Scientist: What is the target, and where does the binder sit on it?

Colleague: It is a bacteriophage protein, possibly just one domain of it. The site is mostly helical, with a hydrophobic patch flanked by charged side chains. Structures and outcomes alike are computed: every binding effect is inferred from a model of the complex, not measured.

Scientist: The target sequence is MLNLKAVTAGLATVAALISAPSAHADRVDDYVAAYGQDAICPVLDEYPTNAGILGIVNHLVDSEGFTSYSAGLVIAHSVILFCPKHVSVLRKFADTYNGTRSV

The starting antibody Fv is VH: EVKLVESGGGLVAPGGSLKLSCAASGFDFDIYLMSWVRQTPEKRLEWVAYIFPDGDTIYYPDTVKGRFTISRDNAKNTLYLQMSSLKSEDTAIYYCIRGVDSGTYWGQGTTLTVSS VL: DVLMTQTPLSLPVSLGDQASISCRSSQTLLYGNGNNFLEWYLQKPGQSPKLLIYRVSNLASGVPDRFSGSGSGTDFTLKISRVEAEDLGVYYCFQFLRKPWTFGGGTKLEIK

Predicted complex (target, then binder):
């Protein structure tokens, strides 16, 4: 069971998710193709919240070995390609953790 | 009702420039990947560019890279394609495209002719 | 680049016939959990292309169930169980697994 209280404000790194330079890795594109529609989008369908995003980040970092930056790319590309209704959740997440305004 | 209306096509000499526009309505423009796809006189379809909602994540195939610039104005619900150094091979109908996968929607197209 | 080869280039039929169109990719479109990033489009005369089938076999909204798609990896097939006049036009396959995203050359479905 995902424990939303276990997610901490100090978790790296929404800055990498939204504000980092765009760098395409073959591994990011491959993961998005394999899991974007069938795993990442369904999690956000169920948990369209900052905690849902952090849960996906934690899985990608801890279990799949992505950096915080590339985990952000996986989530962003999955949402843009397959579930664009969740773009607003990504923007809210970035505003919360980066202090960067969406313009 | 989703609408995509392309404009700005015309006749241009080789080496010339032209800017296409696509006016979008009936959906939340600022959350969708947007693309340009062209159809040549031989009816071949070629994907030309895409741009993410952030306005900064962009891809071009090598055939147009360095000559074409895709951009978007999310406040105006408008997609653009600035074309320069035009060649006869760029003659095509240019379509504005929303999204990919099940959510894909195509405009009606605007025609570019590059001829002496 | 992933080359998409369609056969036949032209498919003359009588109304009510079954029709079958083939698309072959130069690289596998299968990735991960069995998803294939293959779509079919129909361009009716005088219209822009419209999505017909996505991810091999899923019918787009409003597409009648006489259309079906199948295949995996590199070999894909579109079938029409009974051709109607509204089905005439050019069919394109499309892949968006690998950039640049590429289309097949098209198959024209026309009356004998």
């Amino acid at each position: 069971m995902l424990n939303l209280k276990a997610v901490t404000a100090g978790l790296a790194t929404v800055a990498a998710l939204i504000s980092a330079p765009s760098a395409h890795a073959d591994r990011v594109d491959d993961y998005v193709a394999a899991y974007g529609q069938d795993a990442i989008c369904p999690v956000l369908d169920e948990y369209p919240t900052n905690a849902g995003i952090l849960g996906i980040v934690n899985h990608l970092v801890d279990s799949e070995g992505f950096t915080s930056y590339s985990a952000g790319l996986v989530i962003a590309h999955s949402v843009i390609l397959f579930c664009p209704k969740h773009v607003s959740v990504l923007r809210k997440f970035a505003d919360t953790y980066n202090g960067t305004r969406s313009v | 009702e989703v609408k995509l209306v392309e404009s700005g096509g015309g006749l241009v000499a080789p080496g010339g420039s032209l800017k296409l526009s696509c006016a979008a309505s009936g959906f939340d423009f600022d959350i969708y990947l947007m693309s340009w796809v062209r159809q040549t006189p031989e009816k071949r379809l070629e994907w030309v560019a895409y741009i993410f909602p952030d306005g900064d994540t962009i891809y071009y195939p090598d055939t147009v890279k360095g000559r074409f610039t895709i951009s978007r104005d999310n406040a105006k619900n408008t997609l653009y394609l600035q074309m320069s150094s035009l060649k006869s091979e760029d003659t095509a109908i240019y379509y504005c495209i929303r999204g990919v996968d099940s959510g894909t929607y195509w405009g009606q197209g605007t025609t570019l002719t590059v001829s002496s | 680049d992933v080359l998409m080869t369609q056969t036949p280039l032209s498919l003359p039929v009588s109304l009510g016939d079954q029709a079958s169109i083939s698309c072959r990719s130069s690289q596998t479109l299968l990735y991960g959990n069995g998803n294939n990033f293959l779509e079919w489009y129909l361009q009716k005369p005088g219209q822009s292309p419209k999505l017909l089938i996505y991810r091999v076999s899923n019918l787009a909204s409003g597409v009648p169930d006489r259309f079906s798609g199948s295949g995996s990896g590199t070999d894909f097939t579109l079938k029409i169980s009974r051709v109607e006049a509204e089905d005439l036009g050019v069919y394109y396959c499309f892949q968006f697994l690998r950039k640049p995203w590429t289309f097949g050359g098209g198959t024209k479905l026309e009356i004998k």

Numbering runs sequentially along each chain, without an antibody scheme. What about a first step of heavy-chain L to P at position 33, in CDR-H1?

Colleague: That is predicted to impair binding severely. The leucine rests against target I80, whereas the proline variant has no reliable bound pose. Proline shortens the side chain and constrains the backbone, and either could be responsible. The starting design remains the parent, the best so far.

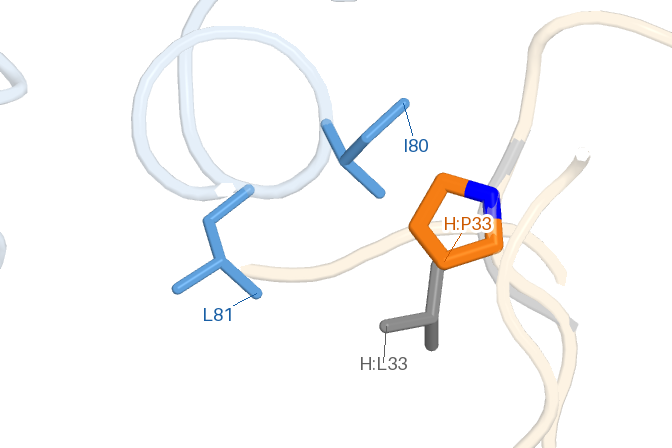
Heavy-chain L to P at position 33, overlaid on the parent's pose near target I80 and L81, with the old side chain gray, the new one orange and target residues blue. In every panel, a dashed line is a polar contact in that particular model; the text follows the consensus of the predictions, so the two can differ.

Scientist: And light-chain F to Q at position 37, in CDR-L1?

Colleague: The mutation is predicted to improve binding. Phenylalanine packs against target A33 and F82. Glutamine keeps the F82 contact and hydrogen bonds to the backbone of A33, although light-chain Y31 loses its own contact with that alanine. The amide probably satisfies a polar group that the ring could only cover. This becomes the parent.

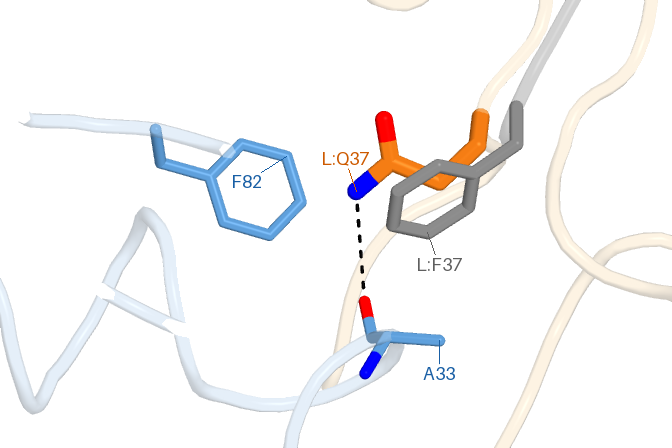
Light-chain F to Q at position 37, with target A33 and F82.

Scientist: What does heavy-chain D to Y at position 101 do in CDR-H3?

Colleague: It is predicted to impair binding greatly, so the aspartate stays. Both side chains lie against target F82, and tyrosine adds packing and a hydrogen bond with target Q37. Those gains do not explain the result, though the ring's bulk or the missing charge might.

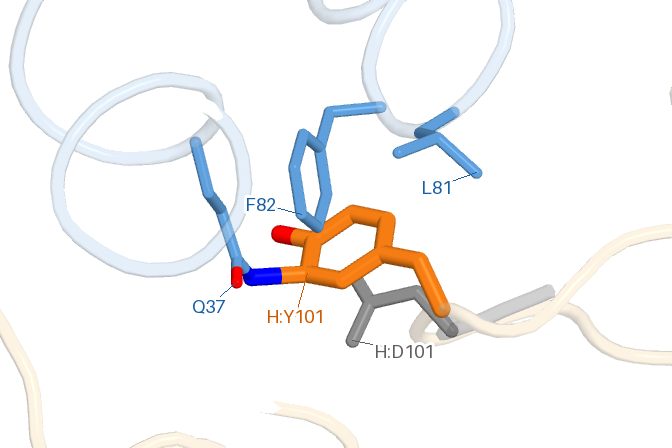
Heavy-chain D to Y at position 101, with target Q37, L81 and F82.

Scientist: In the same loop, how about heavy-chain G to D at position 103?

Colleague: Predicted binding is about the same. Glycine makes no lasting contact and aspartate only grazes target P84, so the position seems peripheral. The parent stands.

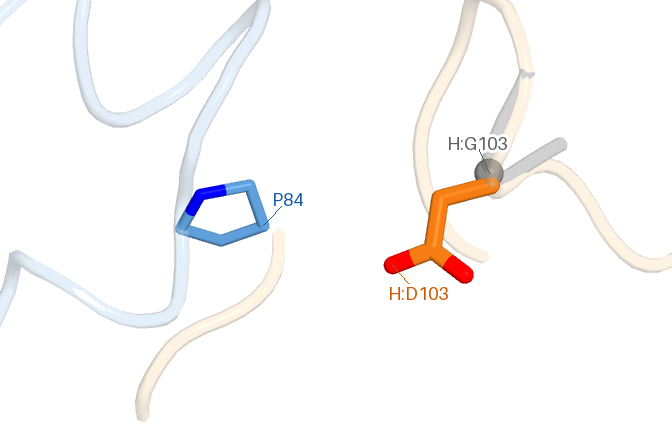
Heavy-chain G to D at position 103, with target P84.

Scientist: Back in CDR-H1, what follows from heavy-chain Y to S at position 32?

Colleague: Little change in binding is expected, and the mutation is not kept. Tyrosine lies against target P84, while serine has no stable contact. Heavy-chain D54 also loses target T13. Meanwhile, light-chain Y31 picks up target Y31 and Y35, and light-chain N35 forms a backbone hydrogen bond with target A34. The gains may offset the losses.

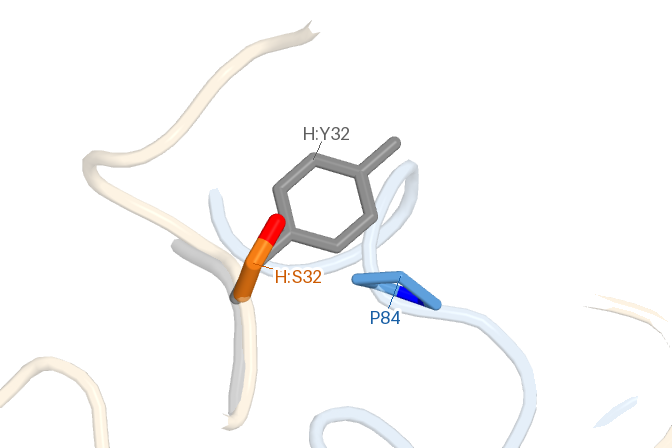
Heavy-chain Y to S at position 32, with target P84.

Scientist: And heavy-chain D to Q at position 30?

Colleague: This one is predicted to impair binding. The aspartate holds target R91 through a salt bridge and a backbone hydrogen bond. Neutral glutamine hardly reaches the arginine, and the contact between heavy-chain D54 and target T13 goes too. The negative charge appears to matter, and the parent keeps it.

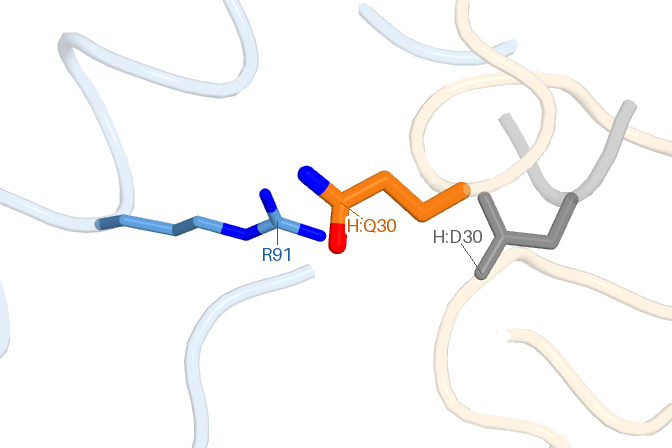
Heavy-chain D to Q at position 30, with target R91.

Scientist: What if CDR-H2 takes heavy-chain P to R at position 53 together with T to S at position 57?

Colleague: The pair is predicted to impair binding drastically and is dropped. In the parent, the proline packs against target I80 and the threonine brushes target T13 and H77. The variant cannot be placed with confidence. A long, positive side chain may suit that hydrophobic spot poorly, but this step cannot separate the mutations.

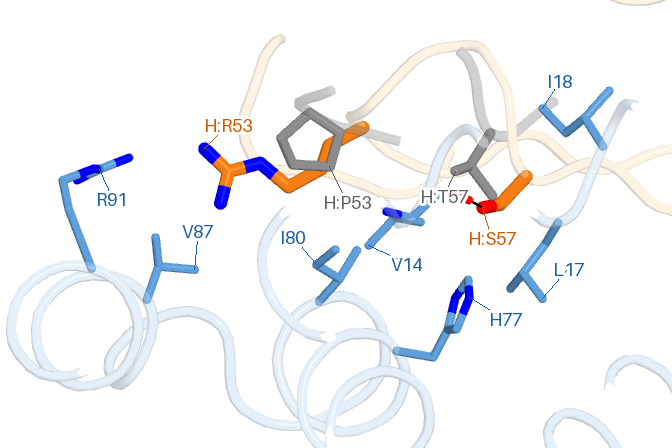
Heavy-chain P to R at position 53 and T to S at position 57, with target V14, L17, I18, H77, I80, V87 and R91.

Scientist: Then heavy-chain P to S at position 53, alone?

Colleague: Serine is also predicted to impair binding sharply. Proline's packing on target I80 gives way to glancing contacts with I80, V87 and R91. The ring probably supplies both nonpolar surface and a defined loop shape, so it stays.

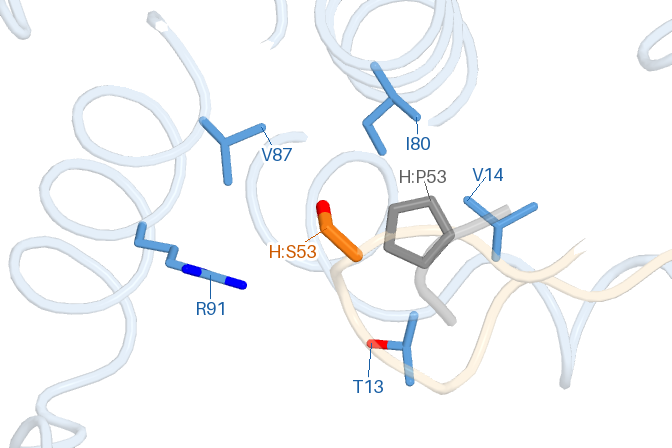
Heavy-chain P to S at position 53, with target T13, V14, I80, V87 and R91.

Scientist: How does heavy-chain I to L at position 31 fare in CDR-H1?

Colleague: The swap is predicted to impair binding, leaving the parent in place. Both isomers pack against target P84 and V87, and light-chain Y31 even gains a contact with target Y31. The contacts offer no explanation, though isoleucine's branching near the backbone may fit better.

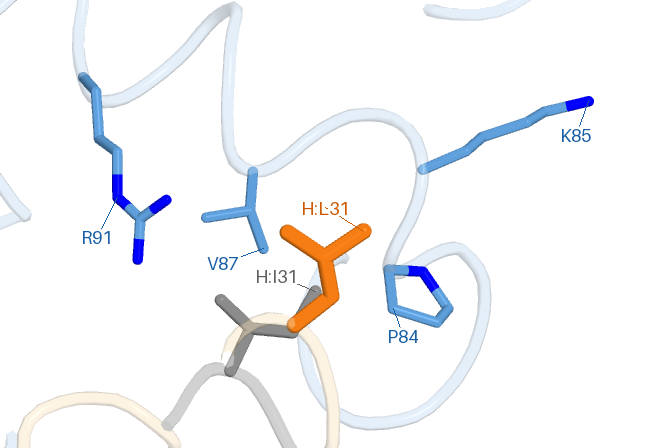
Heavy-chain I to L at position 31, with target P84, K85, V87 and R91.

Scientist: Next door, what about heavy-chain D to P at position 30?

Colleague: It is predicted to impair binding heavily, more than glutamine does. The salt bridge and backbone hydrogen bond to target R91 vanish, and proline finds no steady partner. Heavy-chain L33 also comes off target I80, suggesting a disturbed loop on top of the lost charge. Aspartate is retained.

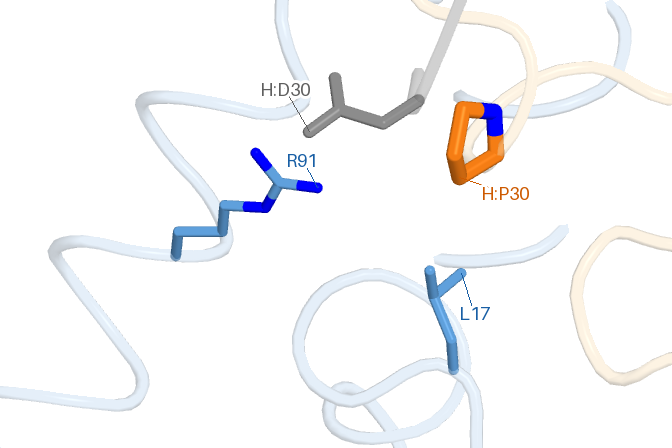
Heavy-chain D to P at position 30, with target L17 and R91.

Scientist: Suppose heavy-chain Y to A at position 32 is combined with light-chain L to I at position 97, in CDR-L3?

Colleague: Together they leave predicted binding essentially unchanged, and neither is carried forward. Alanine gives up the tyrosine's contact with target P84, and heavy-chain D54 loses target T13. Isoleucine packs against target A33, which leucine only skims. These effects could cancel, or each could be small.

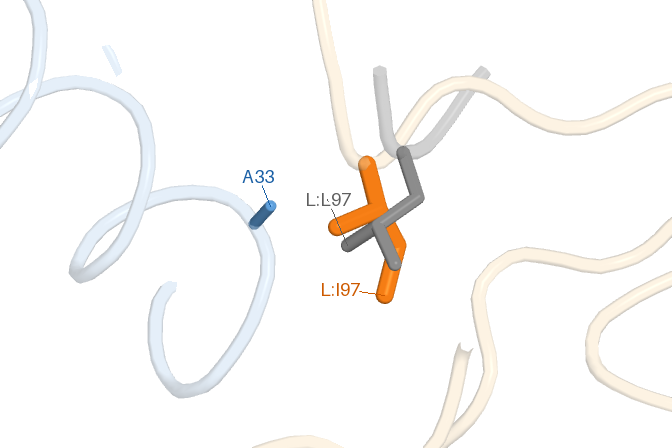
Light-chain L to I at position 97, with target A33.

Scientist: And light-chain L to T at position 97 by itself?

Colleague: Threonine is predicted to improve binding and enters the parent. Like leucine, it makes only faint contact with target A33, so the contacts do not account for the gain. A shorter side chain branched near the backbone might suit the loop, but that is conjecture.

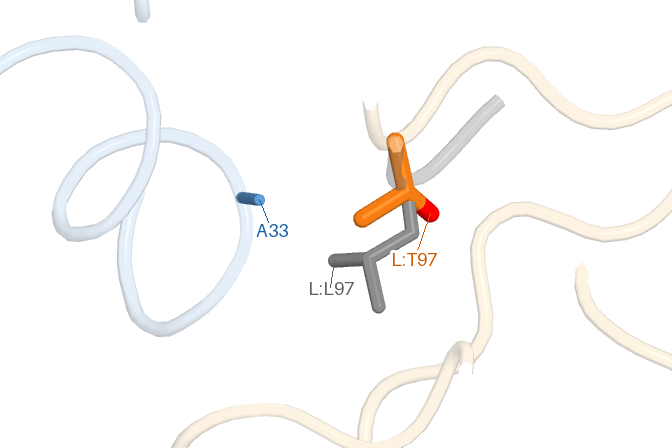
Light-chain L to T at position 97, with target A33.

Scientist: Returning to CDR-H2, what about heavy-chain P to L at position 53?

Colleague: That is predicted to impair binding by a wide margin, and proline remains. Leucine keeps the packing on target I80 and adds V14 and V87, but heavy-chain D30 loses its salt bridge to target R91. Since small, polar serine and larger, hydrophobic leucine both fare badly, proline's particular shape is probably what counts.

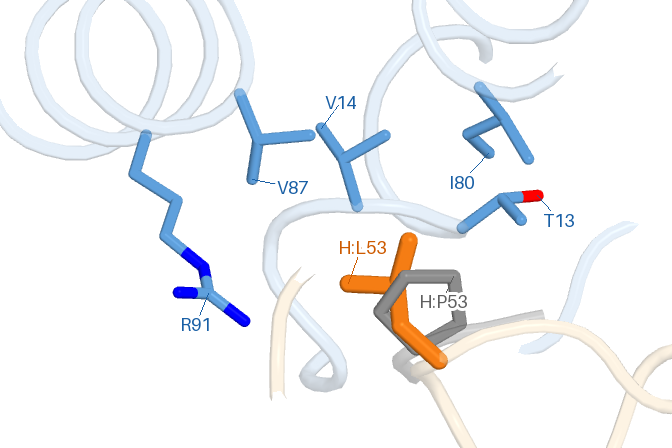
Heavy-chain P to L at position 53, with target T13, V14, I80, V87 and R91.

Scientist: What happens with heavy-chain L to F at position 33?

Colleague: The larger residue is predicted to impair binding strongly, so it is discarded. Phenylalanine keeps leucine's contact with target I80 and extends to L81, while heavy-chain V100 loses L81. The ring may crowd out its neighbor. Taken with the proline result, this suggests that leucine is a close fit.

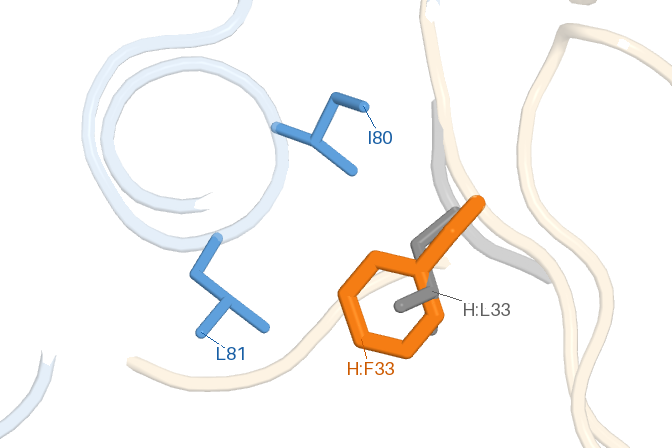
Heavy-chain L to F at position 33, with target I80 and L81.

Scientist: And light-chain Y to V at position 31 with light-chain T to I at position 97?

Colleague: The combination is predicted to improve binding and becomes the parent. Valine packs against target A33 and A34, as tyrosine does, and isoleucine, like threonine, only brushes A33. Nearby, light-chain N33 gains a contact with target Y35. The smaller valine may let CDR-L1 settle closer, but neither mutation is isolated here, so the credit belongs to the pair.

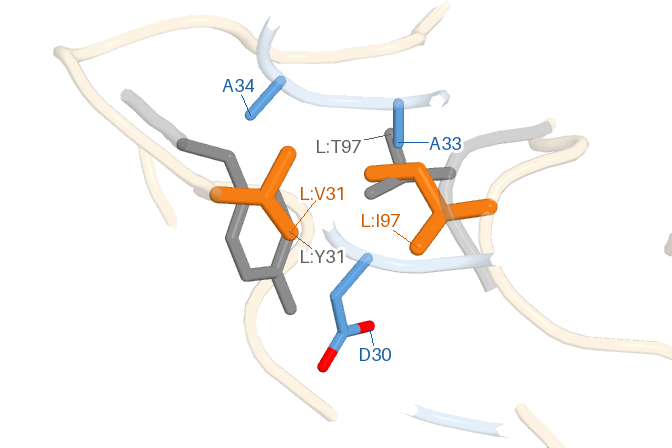
Light-chain Y to V at position 31 and T to I at position 97, with target D30, A33 and A34.

Scientist: Which design comes out best overall?

Colleague: That last parent, whose sequence is VH: EVKLVESGGGLVAPGGSLKLSCAASGFDFDIYLMSWVRQTPEKRLEWVAYIFPDGDTIYYPDTVKGRFTISRDNAKNTLYLQMSSLKSEDTAIYYCIRGVDSGTYWGQGTTLTVSS VL: DVLMTQTPLSLPVSLGDQASISCRSSQTLLVGNGNNQLEWYLQKPGQSPKLLIYRVSNLASGVPDRFSGSGSGTDFTLKISRVEAEDLGVYYCFQFIRKPWTFGGGTKLEIK

It carries light-chain Y to V at position 31, F to Q at position 37 and L to I at position 97, with the heavy chain unchanged. Together these are predicted to improve binding greatly over the start, and the interface is modelled with confidence.

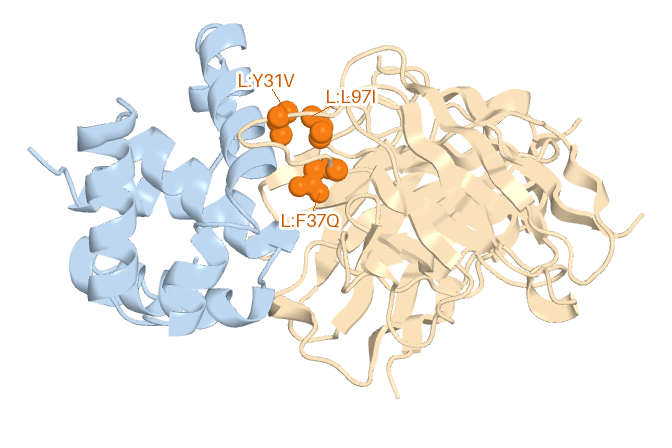
The whole final complex, with the target pale blue, the binder pale orange and side chains that differ from the start as orange spheres.

Scientist: So what does this target want from a binder?

Colleague: The predictions favor closely fitted nonpolar residues on its hydrophobic patch: heavy-chain L33 and P53 against target I80, and heavy-chain I31 against target P84 and V87. Beside them, they favor acidic heavy-chain D30 for target R91, and aspartate over tyrosine at heavy-chain position 101.

In the light chain, they favor Q37, whose amide bonds to the backbone of target A33, and the compact, nonpolar pairing of V31 and I97 near that alanine. Light-chain R98 and K99 form salt bridges with target D30 and D29, while heavy-chain F52 and V100 and light-chain F96 and W101 help cover the patch, though none of these is varied.

Heavy-chain positions 32 and 103 tolerate the mutations tried. The predictions argue against proline at heavy-chain positions 30 and 33, replacing the proline at 53, removing the charge opposite target R91, and adding aromatic bulk at heavy-chain positions 33 and 101, even when it brings extra contacts.